# Designing a nanobody against YbeY

The target is the rRNA maturation RNase YbeY from Candidatus Shapirobacteria.

Target sequence: MFSINVNFVDSRTMRRFNKKYRNLDKPTTVLTFYYGEDQVVKDTCLGEVFICLAQAKKQNLTVTKLIIHGFSNLLSQIPAAKLKST

Starting nanobody, numbered sequentially along the chain: DVQLVESGGGSVQAGGSLRLSCAASGRGFGIFRVAWFRQAPGKEREFVVAILVEISSTSYADSVKGRFTISVDNAKDTVYLQMNSLKPEDTAVYYCAADVPDYRTGRLYRYWGLGTQVTVSS

Folding the sequences together gives this model.
């Protein structure tokens, strides 16, 4: 079964993440990191969703919408074979 | 590629302490998450602890909470696992793993160390 971790960060931290991991020196509203293939995993977290509330306010986006977007993005990265095995 | 080398394993009596090190080399500077796993003979590998290196966010398995502490030394590209109040059931090979994002997709790829043996005798 799937779980996700939701993390809230400020704009400075989001910018640092975006620069370090995506090579984009700017903040954003949401970033996701999919934990990929791990053969030892039975009930593990699918990935991390990072949400910047300050950026969400600027774009008039709700936390609920961003969580759904992040979860959908993580689900889209699951190989079809793994989905059928659950 | 990221290469991981664990060290600090050994034998101790119950109640003792050990400190494991996981040193990263190669293209390791984009590491997002470091985790420790352990595997005892005849058992499945189990999660012990993880840290998101940029924000120092930690997650511990219930069986080790309060006894184990993970930390990061970014200057040395090394993660430490301080293990206190060791019990015989902590006996296992301990592996570190590093999760590195693909810069295009954000998908994490996991690299494993070779493991270090920890033996706790009663």
């Amino acid at each position: 079964m799937f779980s996700i971790n939701v993390n809230f960060v400020d704009s400075r931290t989001m910018r640092r993440f975006n620069k370090k991991y995506r090579n984009l020196d700017k903040p954003t509203t949401v970033l996701t990191f999919y934990y990929g293939e791990d053969q030892v995993v039975k009930d593990t977290c699918l990935g991390e969703v990072f949400i910047c509330l300050a950026q969400a306010k600027k774009q008039n986006l709700t936390v609920t919408k961003l969580i759904i977007h992040g979860f959908s993005n993580l689900l889209s990265q699951i190989p079809a074979a793994k989905l059928k095995s659950t | 590629d990221v290469q991981l080398v664990e060290s600090g394993g050994g034998s101790v009596q119950a109640g003792g302490s050990l400190r494991l090190s996981c040193a990263a080399s190669g293209r390791g500077f984009g590491i997002f998450r470091v985790a420790w796993f352990r595997q005892a003979p005849g058992k499945e590998r189990e999660f012990v602890v993880a840290i998101l290196v940029e924000i120092s966010s930690t997650s511990y398995a219930d069986s080790v909470k309060g006894r184990f502490t993970i930390s990061v030394d970014n200057a040395k590209d090394t993660v430490y696992l301080q293990m206190n109040s060791l019990k015989p059931e902590d006996t296992a090979v301990y592996y570190c793993a590093a999760d590195v994002p693909d810069y295009r997709t954000g998908r994490l790829y996991r690299y494993w160390g070779l493991g270090t043996q920890v033996t706790v005798s009663s």

All structures and outcomes here are computed rather than measured, so even a plausible effect on binding remains a prediction.

## The target's Tyr34 strand and Arg16–Tyr21 helix

Is L108P predicted to compromise binding relative to the starting design?

Yes, it is. Leu108, in the binder's CDR3, lies against target Phe33, Tyr34 and Tyr35 and forms a backbone hydrogen bond with Tyr34. The proline variant has no reliable placement on the target. Proline lacks a backbone NH and offers less side chain, so both kinds of contact probably suffer.

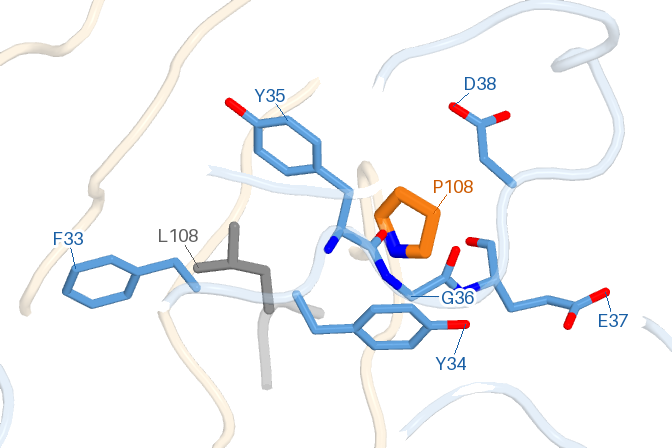
L108P, overlaid on the earlier pose near target Phe33, Tyr34 and Tyr35, with the old side chain gray, the new one orange and the target's residues blue. Only one of the repeated predictions is pictured each time, with dashes for its possible hydrogen bonds; the description keeps to bonds found in a majority of the models.

Does E54L favour predicted binding or disfavour it?

It favours it, giving a new best design. Glu54, in CDR2, forms salt bridges with target Arg16 and Lys20. Leucine gives these up but keeps the backbone hydrogen bond to Arg16 and nestles against Arg16, Phe17 and Tyr21. Binder Phe32 also gains contact with target Phe17 and Tyr35, while framework Glu44 loses its salt bridge to target Lys42. Nonpolar contact seems worth more here than pairing charges.

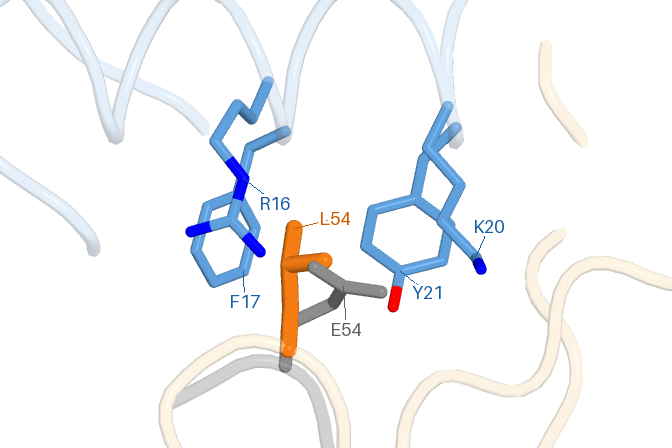
E54L beside target Arg16, Phe17, Lys20 and Tyr21.

Following G30L+L54Y+T105A+Y109F, how does the binder compare with the best design so far?

It is predicted to bind far worse, with no dependable binding mode. Binder Gly30 and Thr105 only graze the target, and Tyr109 makes no lasting contact. Tyrosine may be too large for Leu54's place on the target helix, but the edits cannot be judged separately.

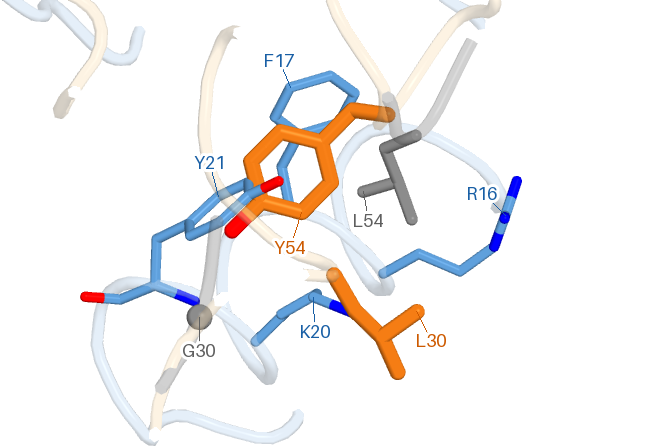
L54Y and G30L, overlaid on the earlier pose near target Arg16, Phe17, Lys20 and Tyr21.

Does the G106Y variant gain or lose predicted affinity?

It loses a great deal, and its position on the target becomes uncertain. Gly106, in CDR3, hydrogen-bonds backbone to backbone with target Tyr34. That close approach may leave no room for a ring, or need a bend that glycine adopts most easily.

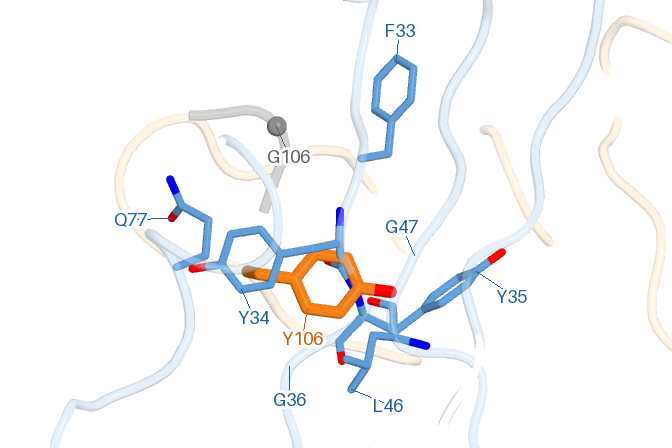
G106Y, overlaid on the earlier pose near target Phe33, Tyr34 and Tyr35.

## Around the target's Tyr35

Is the R33P variant predicted to bind worse than the best design so far?

Yes, far worse. Arg33, in CDR1, rests against target Tyr35, whereas the proline variant finds no convincing fit. Proline removes the long side chain and may distort the backbone beside binder Phe32, which touches much of the site.

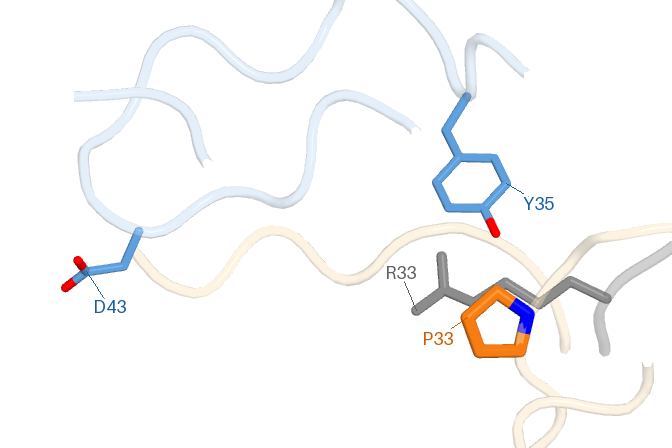
R33P near target Tyr35 and Asp43.

Does D99F compromise modelled binding relative to the best design so far?

No, it is an improvement, and it is carried forward with E54L. Asp99, in CDR3, only brushes target Tyr35, while phenylalanine settles against it. An aromatic ring is plausibly a better neighbour for tyrosine than a small charged group.

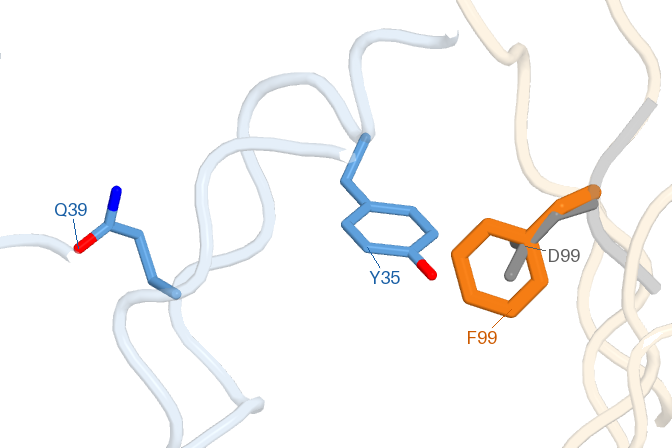
D99F beside target Tyr35 and Gln39.

Is R33Y+L52Y+Y103V+G106F expected to favour binding or disfavour it?

It strongly disfavours it, leaving no trustworthy model of the complex. Beforehand, binder Arg33 touches target Tyr35, Leu52 touches target Phe50, and Tyr103 touches target Arg22. A ring replacing binder Gly106 is a likely contributor, given G106Y, though the other edits may matter too.

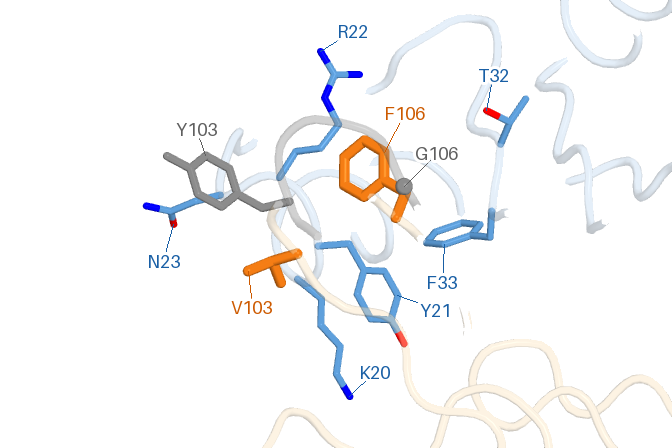
G106F and Y103V near target Tyr21, Arg22, Thr32 and Phe33.

Following R110I, how does the binder compare with the best design so far?

It is computed to bind far worse, without a settled orientation. Arg110, in CDR3, forms a salt bridge with target Asp38 and a hydrogen bond to the backbone of target Tyr35. Isoleucine's side chain can supply neither, although one substitution cannot show whether that loss or its branched shape is responsible.

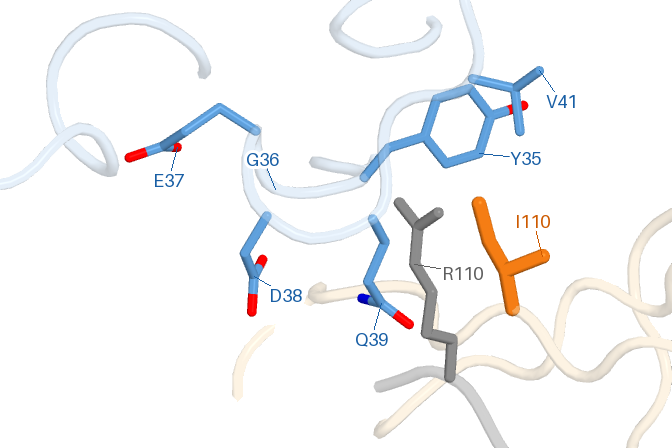
R110I near target Tyr35 and Asp38.

Tell me whether G30N+R33K+P101D+R110L gains or loses predicted affinity.

It gains affinity and becomes the best design so far. Where glycine hardly reached, binder Asn30 touches target Lys20 and Tyr21 and hydrogen-bonds to Lys20, including its backbone. Binder Lys33 stays against target Tyr35 and adds a hydrogen bond. Binder Asp101 keeps proline's contact with target Tyr21 but trades Phe33 for a salt bridge with Arg22.

Binder Leu110 makes no lasting contact, so arginine is dispensable there in this combination. The new polar bonds may compensate, but no single edit can take the credit.

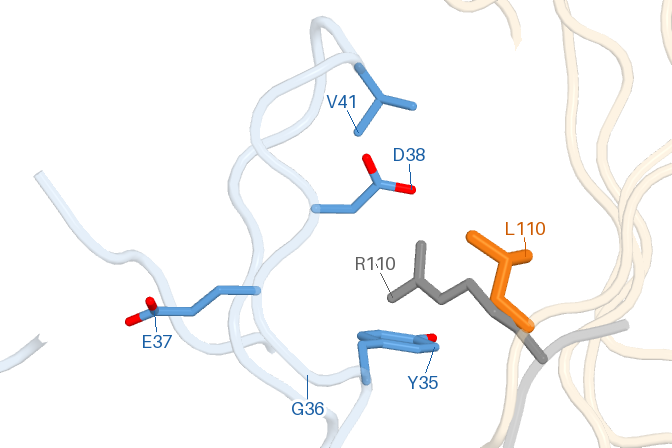
R110L near target Tyr35, Asp38 and Val41.

## The target's Phe17, Lys20 and Tyr21

Is N30Y+F32R+D102Y+G106Y worse in predicted binding than the best design so far?

Yes, much worse, and it cannot be placed with confidence. Binder Phe32 sits among target Phe17, Tyr21, Phe33, Tyr35, Glu48 and Phe50, a largely aromatic patch that probably suits arginine poorly. The candidate also replaces hydrogen-bonding Asn30 and includes G106Y, already damaging alone, so the cause is unresolved.

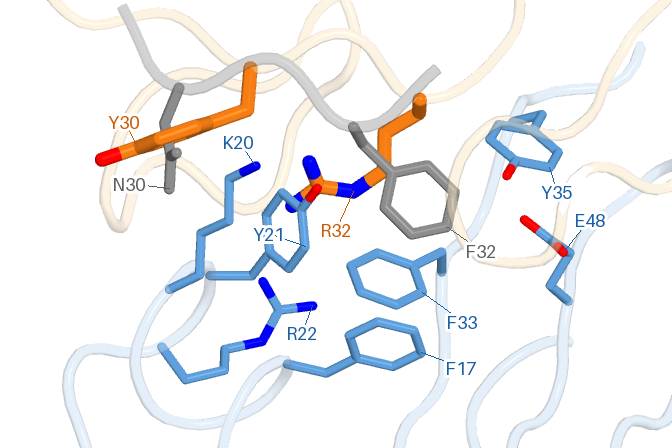
F32R and N30Y near target Phe17, Lys20, Tyr21 and Phe33.

Is I31N predicted to compromise binding relative to the best design so far?

Yes, it compromises it. Either residue at this CDR1 position makes a backbone hydrogen bond to target Tyr21, so its own contacts do not explain the drop. Binder Leu54 loses touch with target Tyr21, and Trp112 with target Val41, suggesting that isoleucine helps hold the binder's shape.

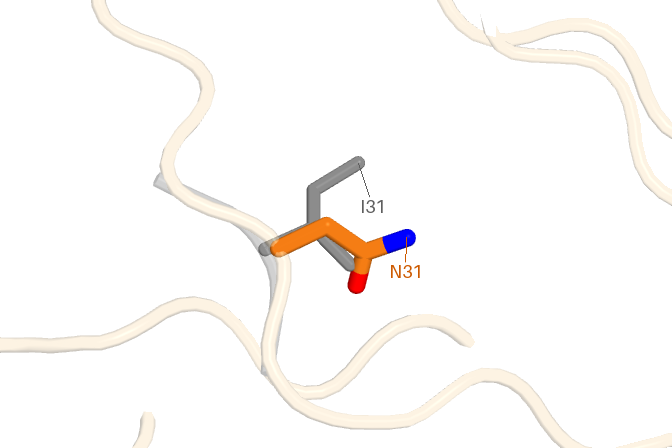
I31N, with no target residue close enough to be drawn.

Does S56G favour modelled binding or disfavour it?

Neither, it seems, and the binder keeps Ser56. Neither serine nor glycine at this CDR2 position engages the target steadily.

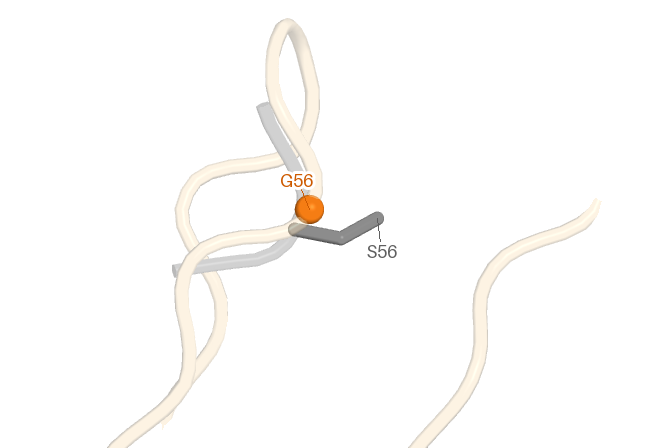
S56G, with no target residue near enough to be drawn.

Following L54M+D101S+Y103R+R107V, how does the binder compare with the best design so far?

It is predicted to bind worse. Binder Met54 covers the same helix residues as leucine but lacks the backbone hydrogen bond to target Arg16. Binder Ser101 cannot form the salt bridge to target Arg22, Val107 loses arginine's contact with target Tyr34, and position 103 remains marginal. Any of these losses could contribute.

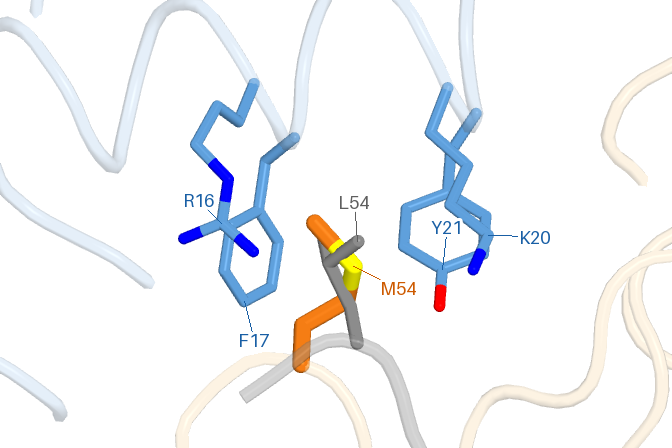
L54M beside target Arg16, Phe17, Lys20 and Tyr21.

## The target's Arg22 and its neighbours

Does the N30K+F99E+D101E+L110S variant gain or lose predicted affinity?

It loses heavily, with no credible docked arrangement. Lysine replacing binder Asn30 would bring a positive charge near target Lys20, and binder Glu99 returns an acid to the place where phenylalanine helped against target Tyr35. Binder Glu101 keeps aspartate's charge but is longer. Each is a possible cause, and none is isolated.

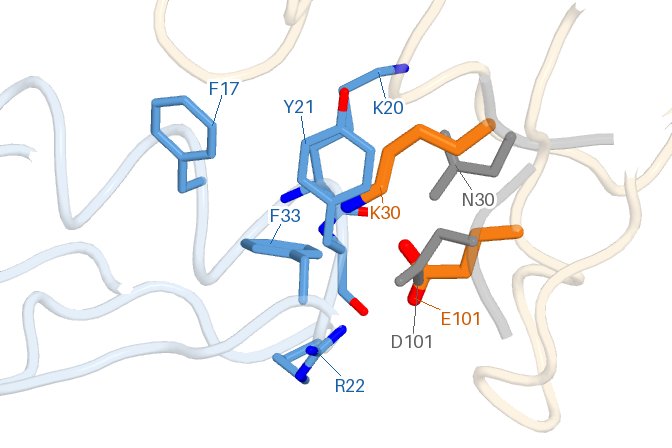
D101E and N30K, overlaid on the earlier pose near target Lys20, Tyr21 and Arg22.

Is the D101Y variant expected to bind worse than the best design so far?

Yes, worse. Binder Tyr101 touches target Tyr21, Arg22 and Phe33, and replaces the salt bridge to Arg22 with a hydrogen bond. Meanwhile, binder Asn30 loses its hold on target Lys20. The added ring apparently does not repay these polar losses.

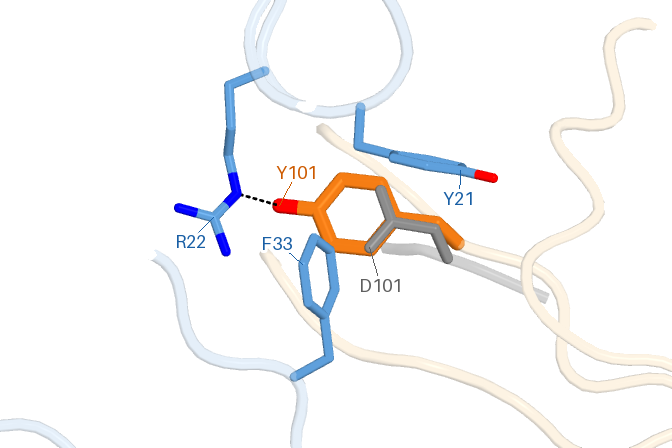
D101Y beside target Tyr21, Arg22 and Phe33.

Does N30F+F32W+D101A+L108N compromise predicted binding relative to the best design so far?

Yes, severely, and no clear binding mode emerges. The edits remove the binder's side-chain partners for target Lys20 and Arg22, enlarge its ring in the aromatic patch, and put a polar group where Leu108 meets target Phe33, Tyr34 and Tyr35. Their individual costs are unknown.

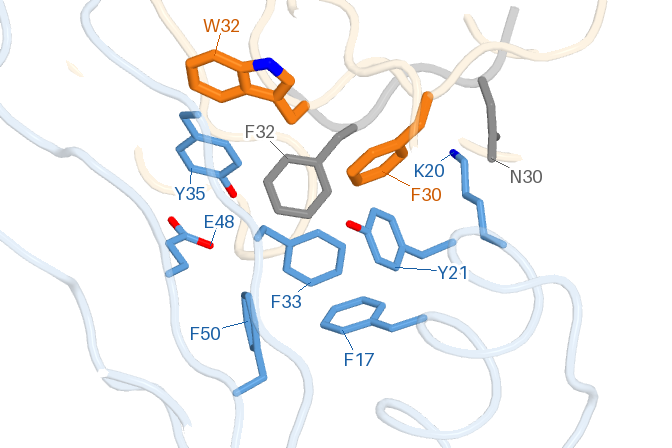
F32W and N30F near target Phe17, Lys20, Tyr21 and Phe33.

Is D101F computed to favour binding or disfavour it?

It disfavours it greatly. Binder Phe101 touches target Tyr21 and Phe33 but loses Arg22, and binder Asn30 again lets go of target Lys20. New links from binder Lys33 to target Glu48 and binder Leu108 to target Gly36 do not make up for this. Tyrosine's hydrogen bond to Arg22 may explain why D101Y costs less.

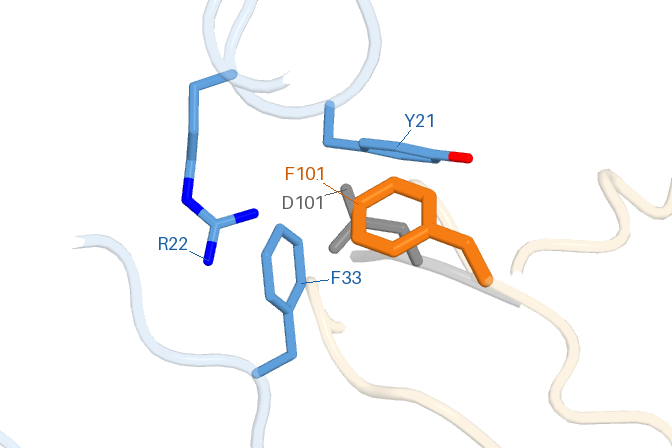
D101F beside target Tyr21, Arg22 and Phe33.

Following N30G+L54E+D101P+Y103R, how does the binder compare with the best design so far?

It binds worse in the prediction. Binder positions 30, 54 and 101 return to their starting residues, and Arg103 only skims the target. Glu54 regains salt bridges with target Arg16 and Lys20, but Asn30's hydrogen bonds and Asp101's salt bridge disappear. Binder Phe32 also loses target Phe17 and Tyr35, reversing its gain under E54L.

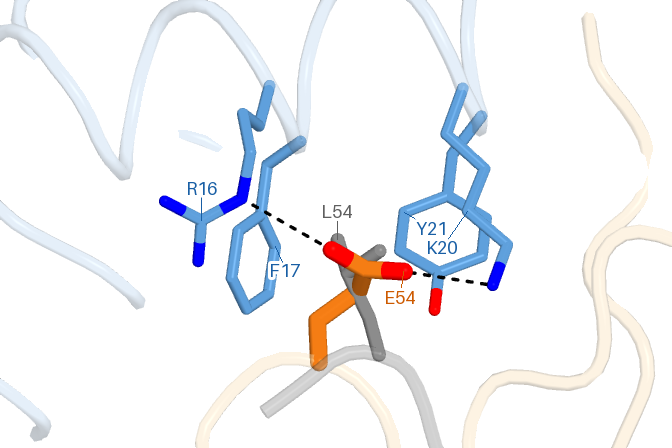
L54E beside target Arg16, Phe17, Lys20 and Tyr21.

Tell me whether L54E+F99L+D101P+Y103R gains or loses predicted affinity.

It loses a great deal. Again, Glu54's salt bridges return while the binder's salt bridge to target Arg22 goes and its Phe32 leaves target Phe17 and Tyr35. Binder Asn30 remains but loses a hydrogen bond to target Lys20. Binder Leu99 still touches target Tyr35, so the contacts do not fully explain the steeper drop.

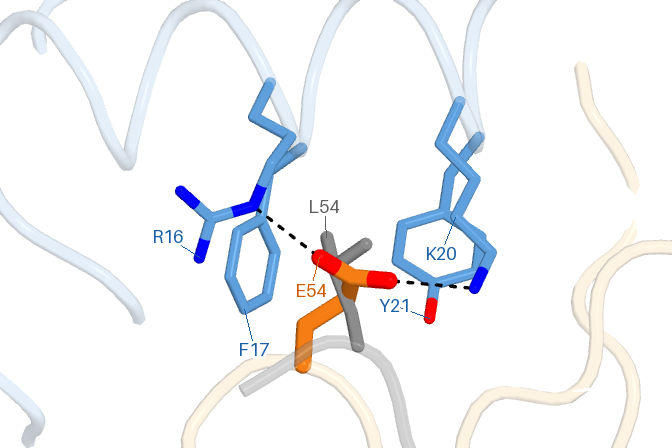
L54E near target Arg16, Phe17, Lys20 and Tyr21.

## What the target wants from a binder

The best design overall carries G30N+R33K+E54L+D99F+P101D+R110L. It has a confidently modelled interface and is predicted to bind far better than the start.

Final sequence: DVQLVESGGGSVQAGGSLRLSCAASGRGFNIFKVAWFRQAPGKEREFVVAILVLISSTSYADSVKGRFTISVDNAKDTVYLQMNSLKPEDTAVYYCAAFVDDYRTGRLYLYWGLGTQVTVSS

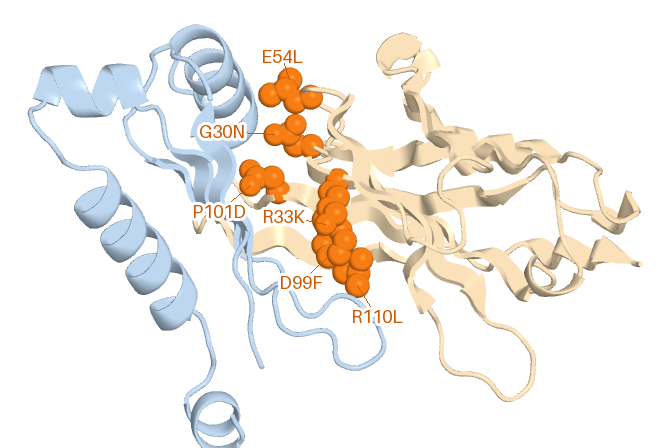
The final complex, with the target pale blue, the binder pale orange and the side chains that differ from the start as orange spheres.

The predictions favour nonpolar side chains against the target's aromatic surface. Binder Phe32 occupies the central patch, Leu52 meets target Phe50, Leu54 and Ile55 meet target Phe17, and Phe99 meets target Tyr35. Along the target's Tyr34 strand, they favour keeping binder Gly106 and Leu108, with their backbone hydrogen bonds.

Around this core, they favour compact polar partners: binder Asn30 for target Lys20, and binder Asp101 for target Arg22. Binder Lys33 adds a hydrogen bond to target Tyr35, though it and Asn30 are never introduced alone.

In the binder, the predictions argue against proline at 33 or 108, rings at 101 or 106, asparagine at 31 and isoleucine at 110, while 56 tolerates glycine. They also prefer leucine to glutamate at 54, so a salt bridge is not worth adding at the expense of nonpolar contact with this helix.